Biochemist: The target is a nucleotidyl transferase AbiEii/AbiGii toxin family protein from Actinomycetes.

Target sequence: MSMVNGSTHYASANAFRRALEDRLKSEAKARGRALGELRREFLFQRFLALIFFAPDGKWVLKGGASLLMRLAEARFSKDLDLLHLGELSAGEAIAELRDLTAPREGDHLTFVIEDGVSYSRTNPVVEIRVNAYIGAKYDSFPIDLARELHLLAAPERVRPKPVVDVPGLAELPEVVLYPLTDQVADKVCAMYELHGDLQNPSSRYRDLVDLALIISTCEFDAVPVSRALHSESSRRRMQLPAEMVSPGPQWSAGYSATARKTKIAKTLHTIDAALEHVGICLNPLLNGSRERGRWRPGPGWSD

Starting minibinder sequence: GRRRRREEIEEILVMIIFSFIMFLESFAEFIKELADIIELADVPDDEDIDDLIDSYQSAVDSYQELIQLIIEFYELIR

Here is the predicted structure of the unmutated complex.
């Protein structure tokens, strides 16, 4: 088994940690990024490397971390969302993950998945917690584990750019990402899903930020998006609006506050501008006036 | 022997110092995020709350690690 998170260049975990910290501090200063975010991104990359080193696995990265791998301007995510495509119980999926990521001889950076399964009775998503060590405990982060979902489009393989280069670490493997068009549908549905007995509007302001970024920077075909929208709305037993509209009165302030924390264009920091922007792309799909074609930022839809 | 014990002492002291720094950084981030929610929270989203919880948990974890390392240091030098 090849070492993923160890380096013979460093005699000890403390030596490795110092080298890592120096590089992260320099990168944080150079990029104007928070050091803690870069530490977490580095840990995500090395944890995912253990999972994706074997190319034929059934793990898929989804959520905000997967978007950040596609798009450098995507917002930072503090957790990982993993999907297992096989028919495993929660316990079997966790055991496989624990086996893939177990500490190995020679590793300076190690990961330990905490014992016990943690999930909410109102939200059956399995949540696990990972502790990262470089000698002493370095950080911890949650993973949301999903199972028994089928991808509607083909997953994408992306080789991540290392947050920093630390001598002697194995090169990062390709990561298998949740299909972009499935992700668009998830975000649209999350924006409009109503919650609780009072049917309260979603507060998922960040999903509109992500949609605005995706539509500004990515190409995709109409058919996969429309299929995903239909499938996901049916699965959630909800109806989508015929056009992108505000989900509720709190969104004007909430979206703007969220958008100001991100790298999206300032012209998209108001709810009206964002809805108009994403609506150029999504409204034809939502109202059925566009059934085929390809979206390109700038020209828009074409056949 | 004596060289090995000295090396063990030095390694754990470095870990103690690092864990203390990590605690300070995590606690400062928690305070900053709490202040942001209090001072600017006209409409916080779920991510703002999750960030606060994550920073709190990181600070608690770092503090617990620091205490554990201090205990290990004490046992090593007894």
């Amino acid at each position: 088994m090849s070492m993923v998170n160890g380096s013979t260049h460093y005699a000890s975990a403390n030596a490795f940690r110092r080298a890592l910290e120096d590089r992260l501090k320099s990168e944080a200063k150079a990029r104007g990024r928070a050091l803690g975010e870069l530490r977490r991104e580095f840990l995500f990359q090395r944890f995912l490397a253990l999972i994706f080193f074997a190319p034929d696995g059934k793990w898929v990265l989804k959520g905000g971390a997967s978007l950040l791998m596609r798009l450098a301007e995507a917002r930072f995510s503090k957790d990982l969302d993993l999907l297992h495509l096989g028919e495993l119980s929660a316990g079997e999926a966790i055991a496989e993950l624990r086996d893939l990521t177990a500490p190995r001889e020679g590793d300076h950076l190690t990961f330990v998945i905490e014992d016990g399964v943690s999930y909410s009775r109102t939200n059956p998503v399995v949540e696990i917690r990972v502790n990262a060590y470089i000698g002493a405990k370095y950080d911890s982060f949650p993973i949301d584990l999903a199972r028994e979902l089928h991808l509607l489009a083909a997953p994408e393989r992306v080789r991540p750019k290392p947050v920093v280069d630390v001598p002697g670490l194995a090169e990062l493997p390709e990561v298998v990402l949740y299909p972009l068009t499935d992700q668009v549908a998830d975000k649209v549905c999350a924006m409009y899903e109503l919650h609780g007995d009072l049917q309260n509007p979603s507060s998922r302001y960040r999903d509109l930020v992500d949609l605005a970024l995706i539509i500004s920077t990515c190409e995709f075909d109409a058919v996969p998006v429309s299929r995903a929208l239909h499938s996901e709305s049916s699965r959630r037993r909800m109806q989508l609006p015929a056009e992108m509209v505000s989900p509720g009165p709190q969104w004007s302030a909430g979206y703007s506050a969220t958008a100001r924390k991100t790298k999206i264009a300032k012209t998209l920091h108001t709810i009206d501008a964002a809805l108009e922007h994403v609506g150029i792309c999504l409204n034809p799909l939502l109202n059925g006036s566009r059934e085929r074609g390809r979206w390109r930022p700038g020209p828009g839809w074409s056949d | 022997g004596r060289r090995r014990r000295r090396e063990e002492i030095e390694e754990i002291l470095v870990m103690i110092i690092f864990s203390f720094i990590m605690f300070l950084e995590s606690f400062a981030e928690f305070i900053k995020e709490l202040a942001d929610i209090i001072e600017l929270a006209d409409v916080p989203d779920d991510e703002d709350i999750d960030d606060l919880i994550d920073s709190y948990q990181s600070a608690v974890d770092s503090y617990q690690e620091l205490i554990q390392l201090i205990i290990e240091f004490y046992e090593l030098i007894r």

Structural biologist: All the structures and binding effects here are computed predictions, not measurements.

Biochemist: What does E11D do in the first trial?

Structural biologist: It is predicted to be neutral. E11, in the binder's first helix, has a backbone hydrogen bond with the target's N14. The shorter aspartate keeps that bond and the negative charge, and adds side-chain hydrogen bonding to N14. The addition brings no clear benefit, so the starting design remains the current lead.

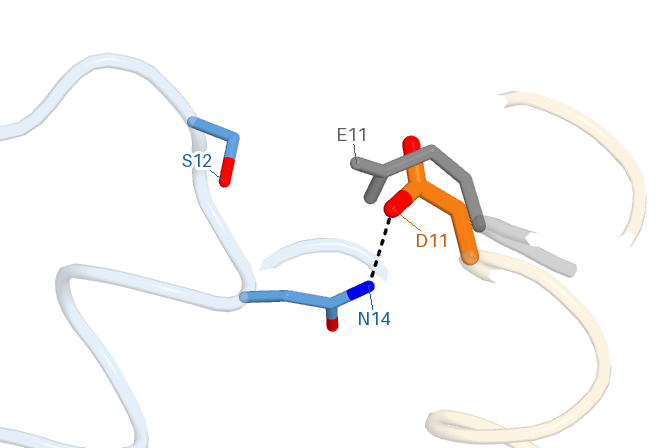
E11D beside the target's S12 and N14, with the old side chain in gray, the new one in orange and target residues in blue. Throughout, dashed lines are the polar contacts of just the one model drawn; only those that persist from model to model count as bonds in the text.

Biochemist: Trial 2 combines V43G and D54S. How does it fare?

Structural biologist: Predicted affinity falls. V43, in the loop between the binder's helices, rests against the target's Q250, and glycine has no side chain to maintain that contact. In the second helix, D54 forms a salt bridge with the target's R40, whereas the uncharged serine only grazes the target's R129 and P142. Either loss could be responsible, and neither mutation is kept.

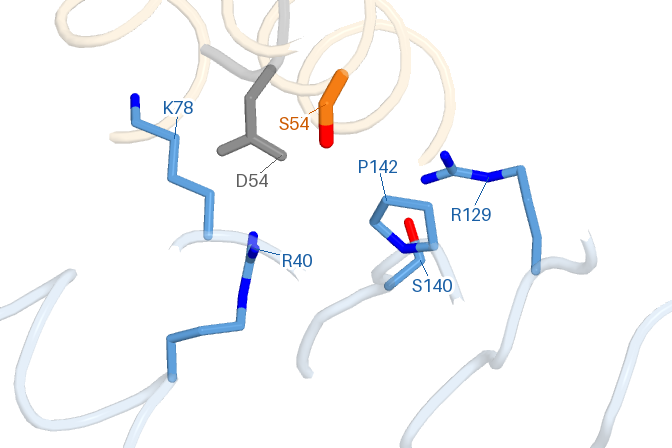
D54S with the target's R40, K78, R129, S140 and P142.

Biochemist: What about D45Y, also in the loop, for trial 3?

Structural biologist: It ranks lower than the current lead. The binder's D45 lies against the target's Y205, and tyrosine touches both Y205 and S203. Reaching more of the target evidently isn't enough. The large ring may be awkward to accommodate in this loop, though the contacts alone don't show why. It is dropped.

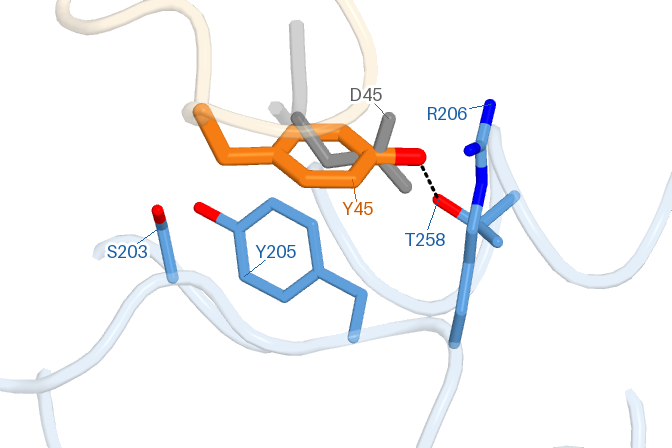
D45Y among the target's S203, Y205, R206 and T258.

Biochemist: Trial 4 shortens an acidic side chain with E47D. What happens?

Structural biologist: Predicted binding hardly changes. E47, early in the binder's second helix, forms a salt bridge with the target's R75 and leans on R206. Aspartate stays against R206 and pairs with its charge instead. Trading one arginine partner for another looks like an even exchange, and the current lead keeps E47.

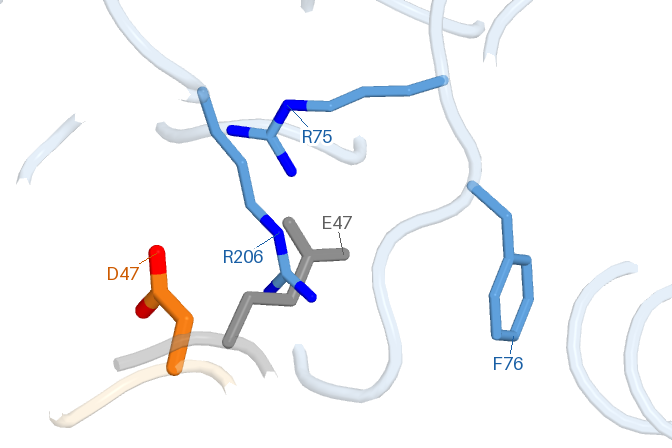
E47D near the target's R75, F76 and R206.

Biochemist: And D45S in trial 5?

Structural biologist: That is predicted to boost binding. Where aspartate touches the target's Y205, serine fits against both S203 and Y205. Next door, the binder's D46 gains a backbone hydrogen bond with S203, although the binder's E47 also comes close to the like charge of the target's D207.

Tyrosine reaches the same target residues and ranks lower, so I infer that a small, uncharged side chain lets this stretch settle more comfortably against the target. The D45S design becomes the current lead.

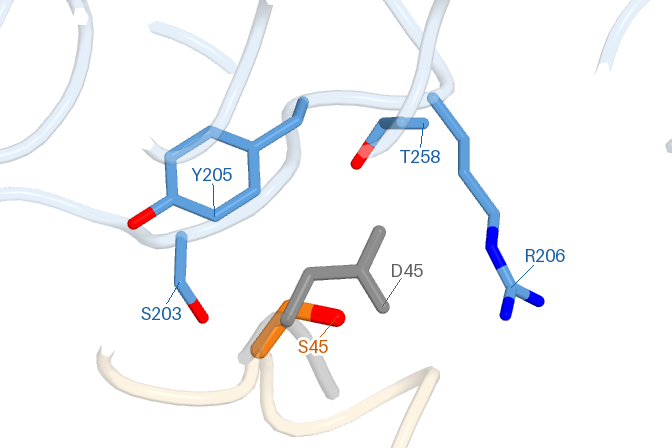
D45S with the target's S203, Y205, R206 and T258.

Biochemist: Trial 6 puts Q57Y into the second helix. What is the result?

Structural biologist: The mutation is predicted to be deleterious. Glutamine and tyrosine both lie against the target's R129, so the visible differences are elsewhere. The binder's D46 gains a hydrogen bond to the target's S203, and its D51 a salt bridge to K78, while its E47 is no longer close to D207. However, the binder's S45 loses contact with S203, and its D48 loses a salt bridge to the target's R206. The bulkier ring may shift how the helix sits, with the losses outweighing the gains. Q57 stays.

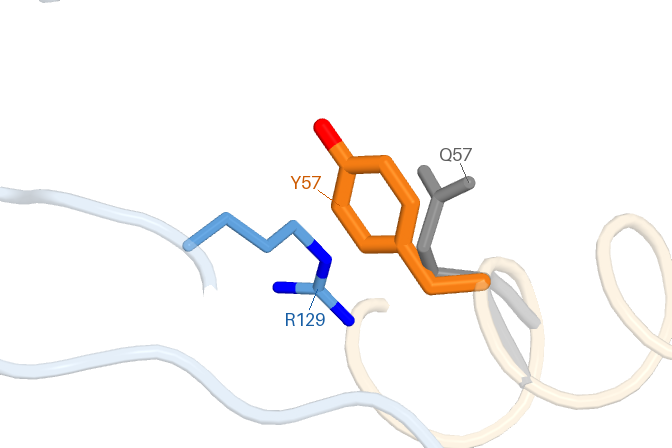
Q57Y next to the target's R129.

Biochemist: How does Q57Y do alongside V43T in trial 7?

Structural biologist: The pair is predicted to diminish binding. The binder's V43 touches the target's Q250 and its Q57 touches R129, but neither replacement holds a steady contact. The binder's D51 and S55 also lose their hydrogen bonds with the target's K78. Since Q57Y ranks lower by itself, it could account for the decline, and this trial can't tell us what threonine does alone. Both are discarded.

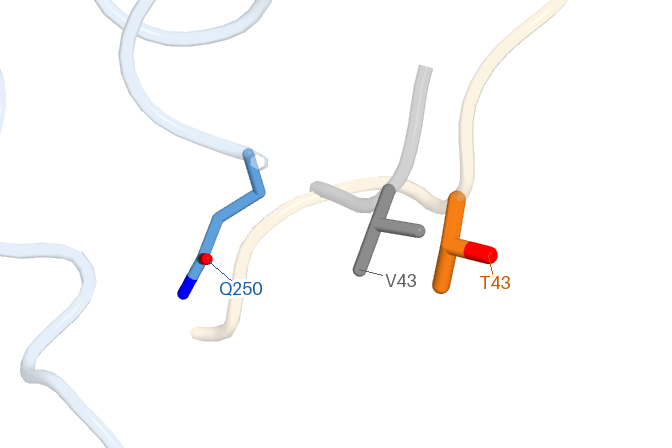
V43T beside the target's Q250.

Biochemist: Trial 8 introduces isoleucines with E25I and V43I. How does that turn out?

Structural biologist: It ranks far lower, and the binder can't be placed reliably on the target. In the current lead, E25 in the first helix forms a salt bridge with the target's R39, which isoleucine cannot make. V43I adds bulk where the binder's loop meets the target's Q250. Losing the charge pair and crowding the loop are both plausible causes, but there are no trustworthy new contacts to distinguish them. Neither is carried forward.

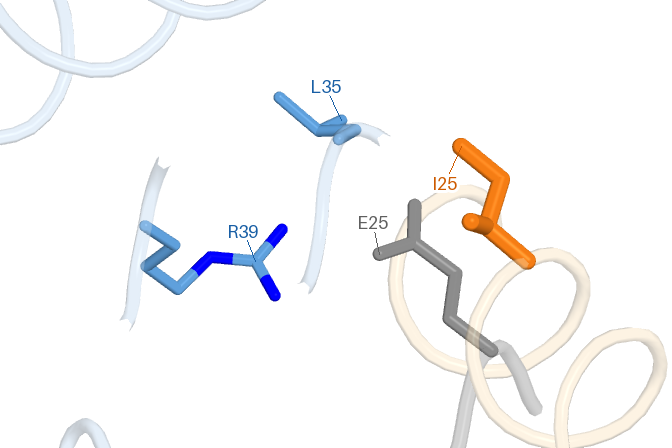
E25I near the target's L35 and R39.

Biochemist: What does L69Q do in trial 9?

Structural biologist: Predicted affinity falls sharply. Leucine and glutamine at this position in the binder's second helix both just brush the target's A136, so the local contact doesn't explain it. Farther away, the binder's E11 loses its backbone hydrogen bond with the target's N14. Perhaps leucine helps hold the binder's helices together and a polar replacement disturbs them, but that is conjecture. L69 is retained.

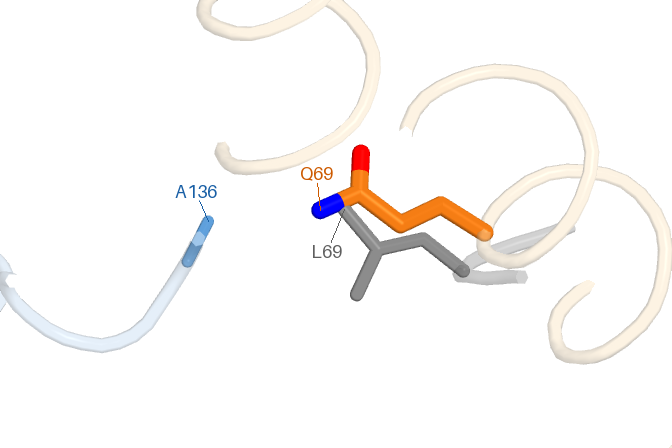
L69Q beside the target's A136.

Biochemist: Trial 10 is V14T, in the first helix. What changes?

Structural biologist: It is predicted to be harmless, with no clear gain. The binder's valine only skims the target's N14, R17 and R18, while threonine sits more firmly against N14. The side chains have nearly the same shape, and a hydroxyl is probably easy to accommodate among these polar neighbors. The current lead keeps valine.

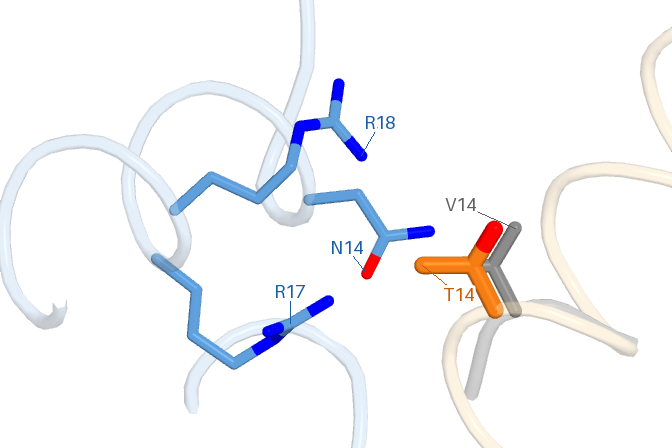
V14T with the target's N14, R17 and R18.

Biochemist: And F73L in trial 11?

Structural biologist: It ranks about level with the current lead. Neither phenylalanine nor leucine, toward the end of the binder's second helix, makes a lasting contact with the target. Swapping hydrophobic side chains away from the interface seems to matter little here, and F73 stays.

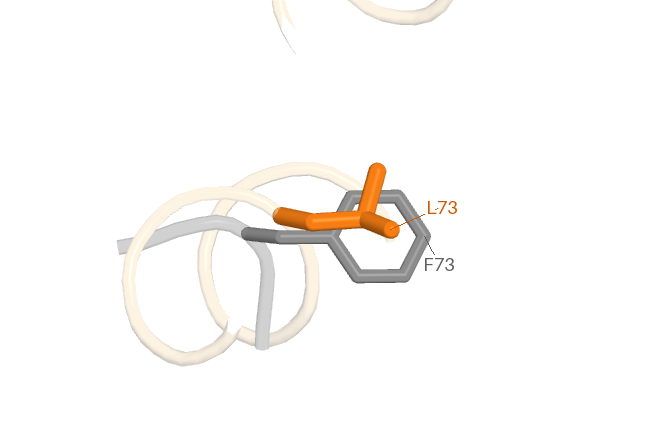
F73L, with no target residue close enough to be drawn.

Biochemist: Trial 12 pairs M22L with L40M, both in the first helix. What is the outcome?

Structural biologist: Together they are predicted to be beneficial. The binder's M22 lies against the target's R39, whereas leucine rests on Y138, whose aromatic ring is a natural partner for a hydrophobic side chain. The binder's L40 scarcely reaches the target's A257, but the longer, more flexible methionine packs against it. The binder's V43 also gains contact with the target's G254, and its E47 with R204.

Closer packing at both sites is a reasonable explanation, though neither mutation can be credited individually. Both join D45S in the current lead.

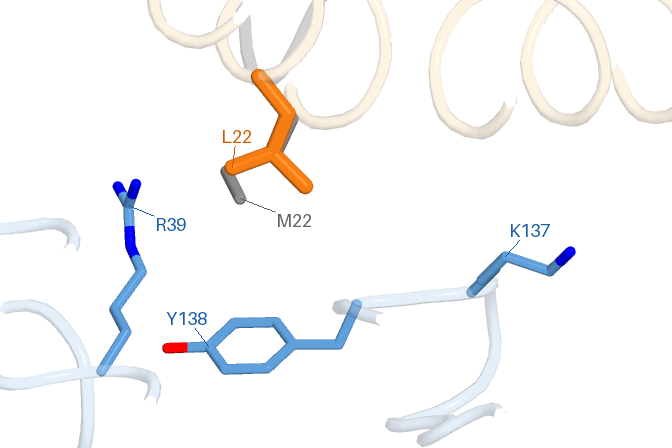
M22L among the target's R39, K137 and Y138.

Biochemist: What happens with F18E and D48R in trial 13?

Structural biologist: They are predicted to be very harmful, leaving no dependable model of the complex. F18, in the binder's first helix, nestles against the target's R17, E21 and Y138. Glutamate removes that ring and could bring negative charge close to E21. D48, in the second helix, forms a salt bridge with the target's R206, and arginine would turn that attraction into repulsion. Either could be damaging, and both are dropped.

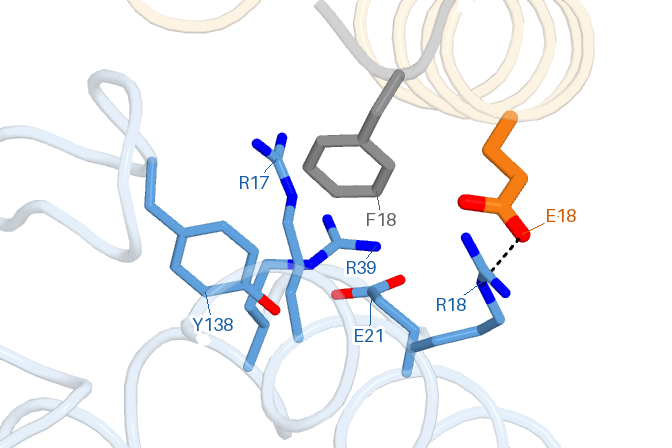
F18E with the target's R17, R18, E21, R39 and Y138.

Biochemist: Trial 14 makes V43T on its own. How does it compare?

Structural biologist: It is predicted to be neutral. In the current lead, the binder's V43 has a backbone hydrogen bond with the target's Y205 and packs against Q250, A253 and G254. Threonine keeps the hydrogen bond but loses the packing, apparently at little cost. That fits Q57Y being the problem in trial 7, although the surrounding design has changed since then. Valine stays.

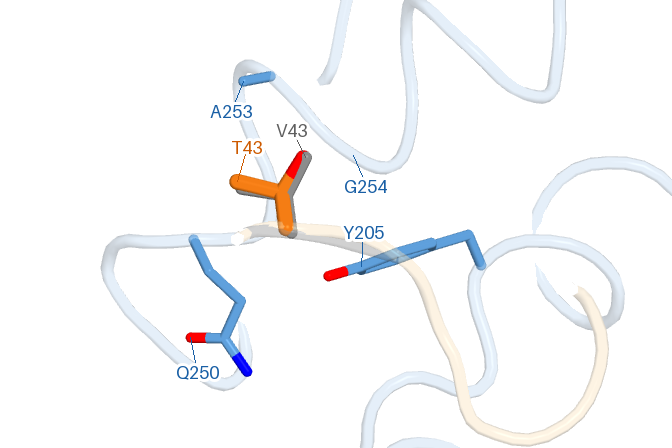
V43T near the target's Y205, Q250, A253 and G254.

Biochemist: Which design is best overall?

Structural biologist: The one from trial 12, carrying M22L, L40M and D45S. It ranks far higher than the starting design, and its interface is predicted with confidence.

Final sequence: GRRRRREEIEEILVMIIFSFILFLESFAEFIKELADIIEMADVPSDEDIDDLIDSYQSAVDSYQELIQLIIEFYELIR

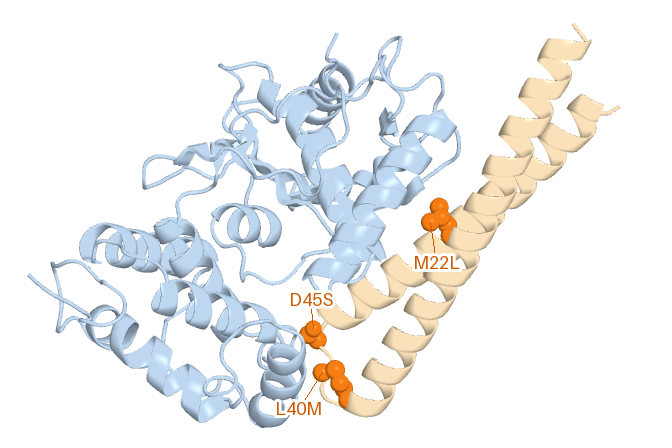
The whole final complex, with the target in pale blue, the binder in pale orange and the side chains that differ from the start as orange spheres.

Biochemist: So what does this target want from a binder?

Structural biologist: The predictions favor hydrophobic packing from the first helix, supported by well-placed acidic side chains. The binder's M15 covers the target's N14, G135 and A136, its F18 and L22 meet Y138, and its M40 reaches A257. In the binder's loop, they favor a small serine at position 45, against the target's S203 and Y205, and accept valine or threonine at 43.

The modelled salt bridges link the binder's E25 to the target's R39, E33 to K78, E47 to R204, D48 and D51 to R206, and D54 to R40 and R129. Farther along, the binder's D61 and E65 lie against the target's K137. Most of these contacts are not tested individually, so their separate importance is uncertain.

Conservative swaps at binder positions 11, 14, 47 and 73 make little predicted difference. The predictions argue against tyrosine at 45 or 57 and strongly against glutamine at 69. They also discourage removing the acids at 25, 48 and 54 or the ring at 18, though that evidence comes only from paired mutations.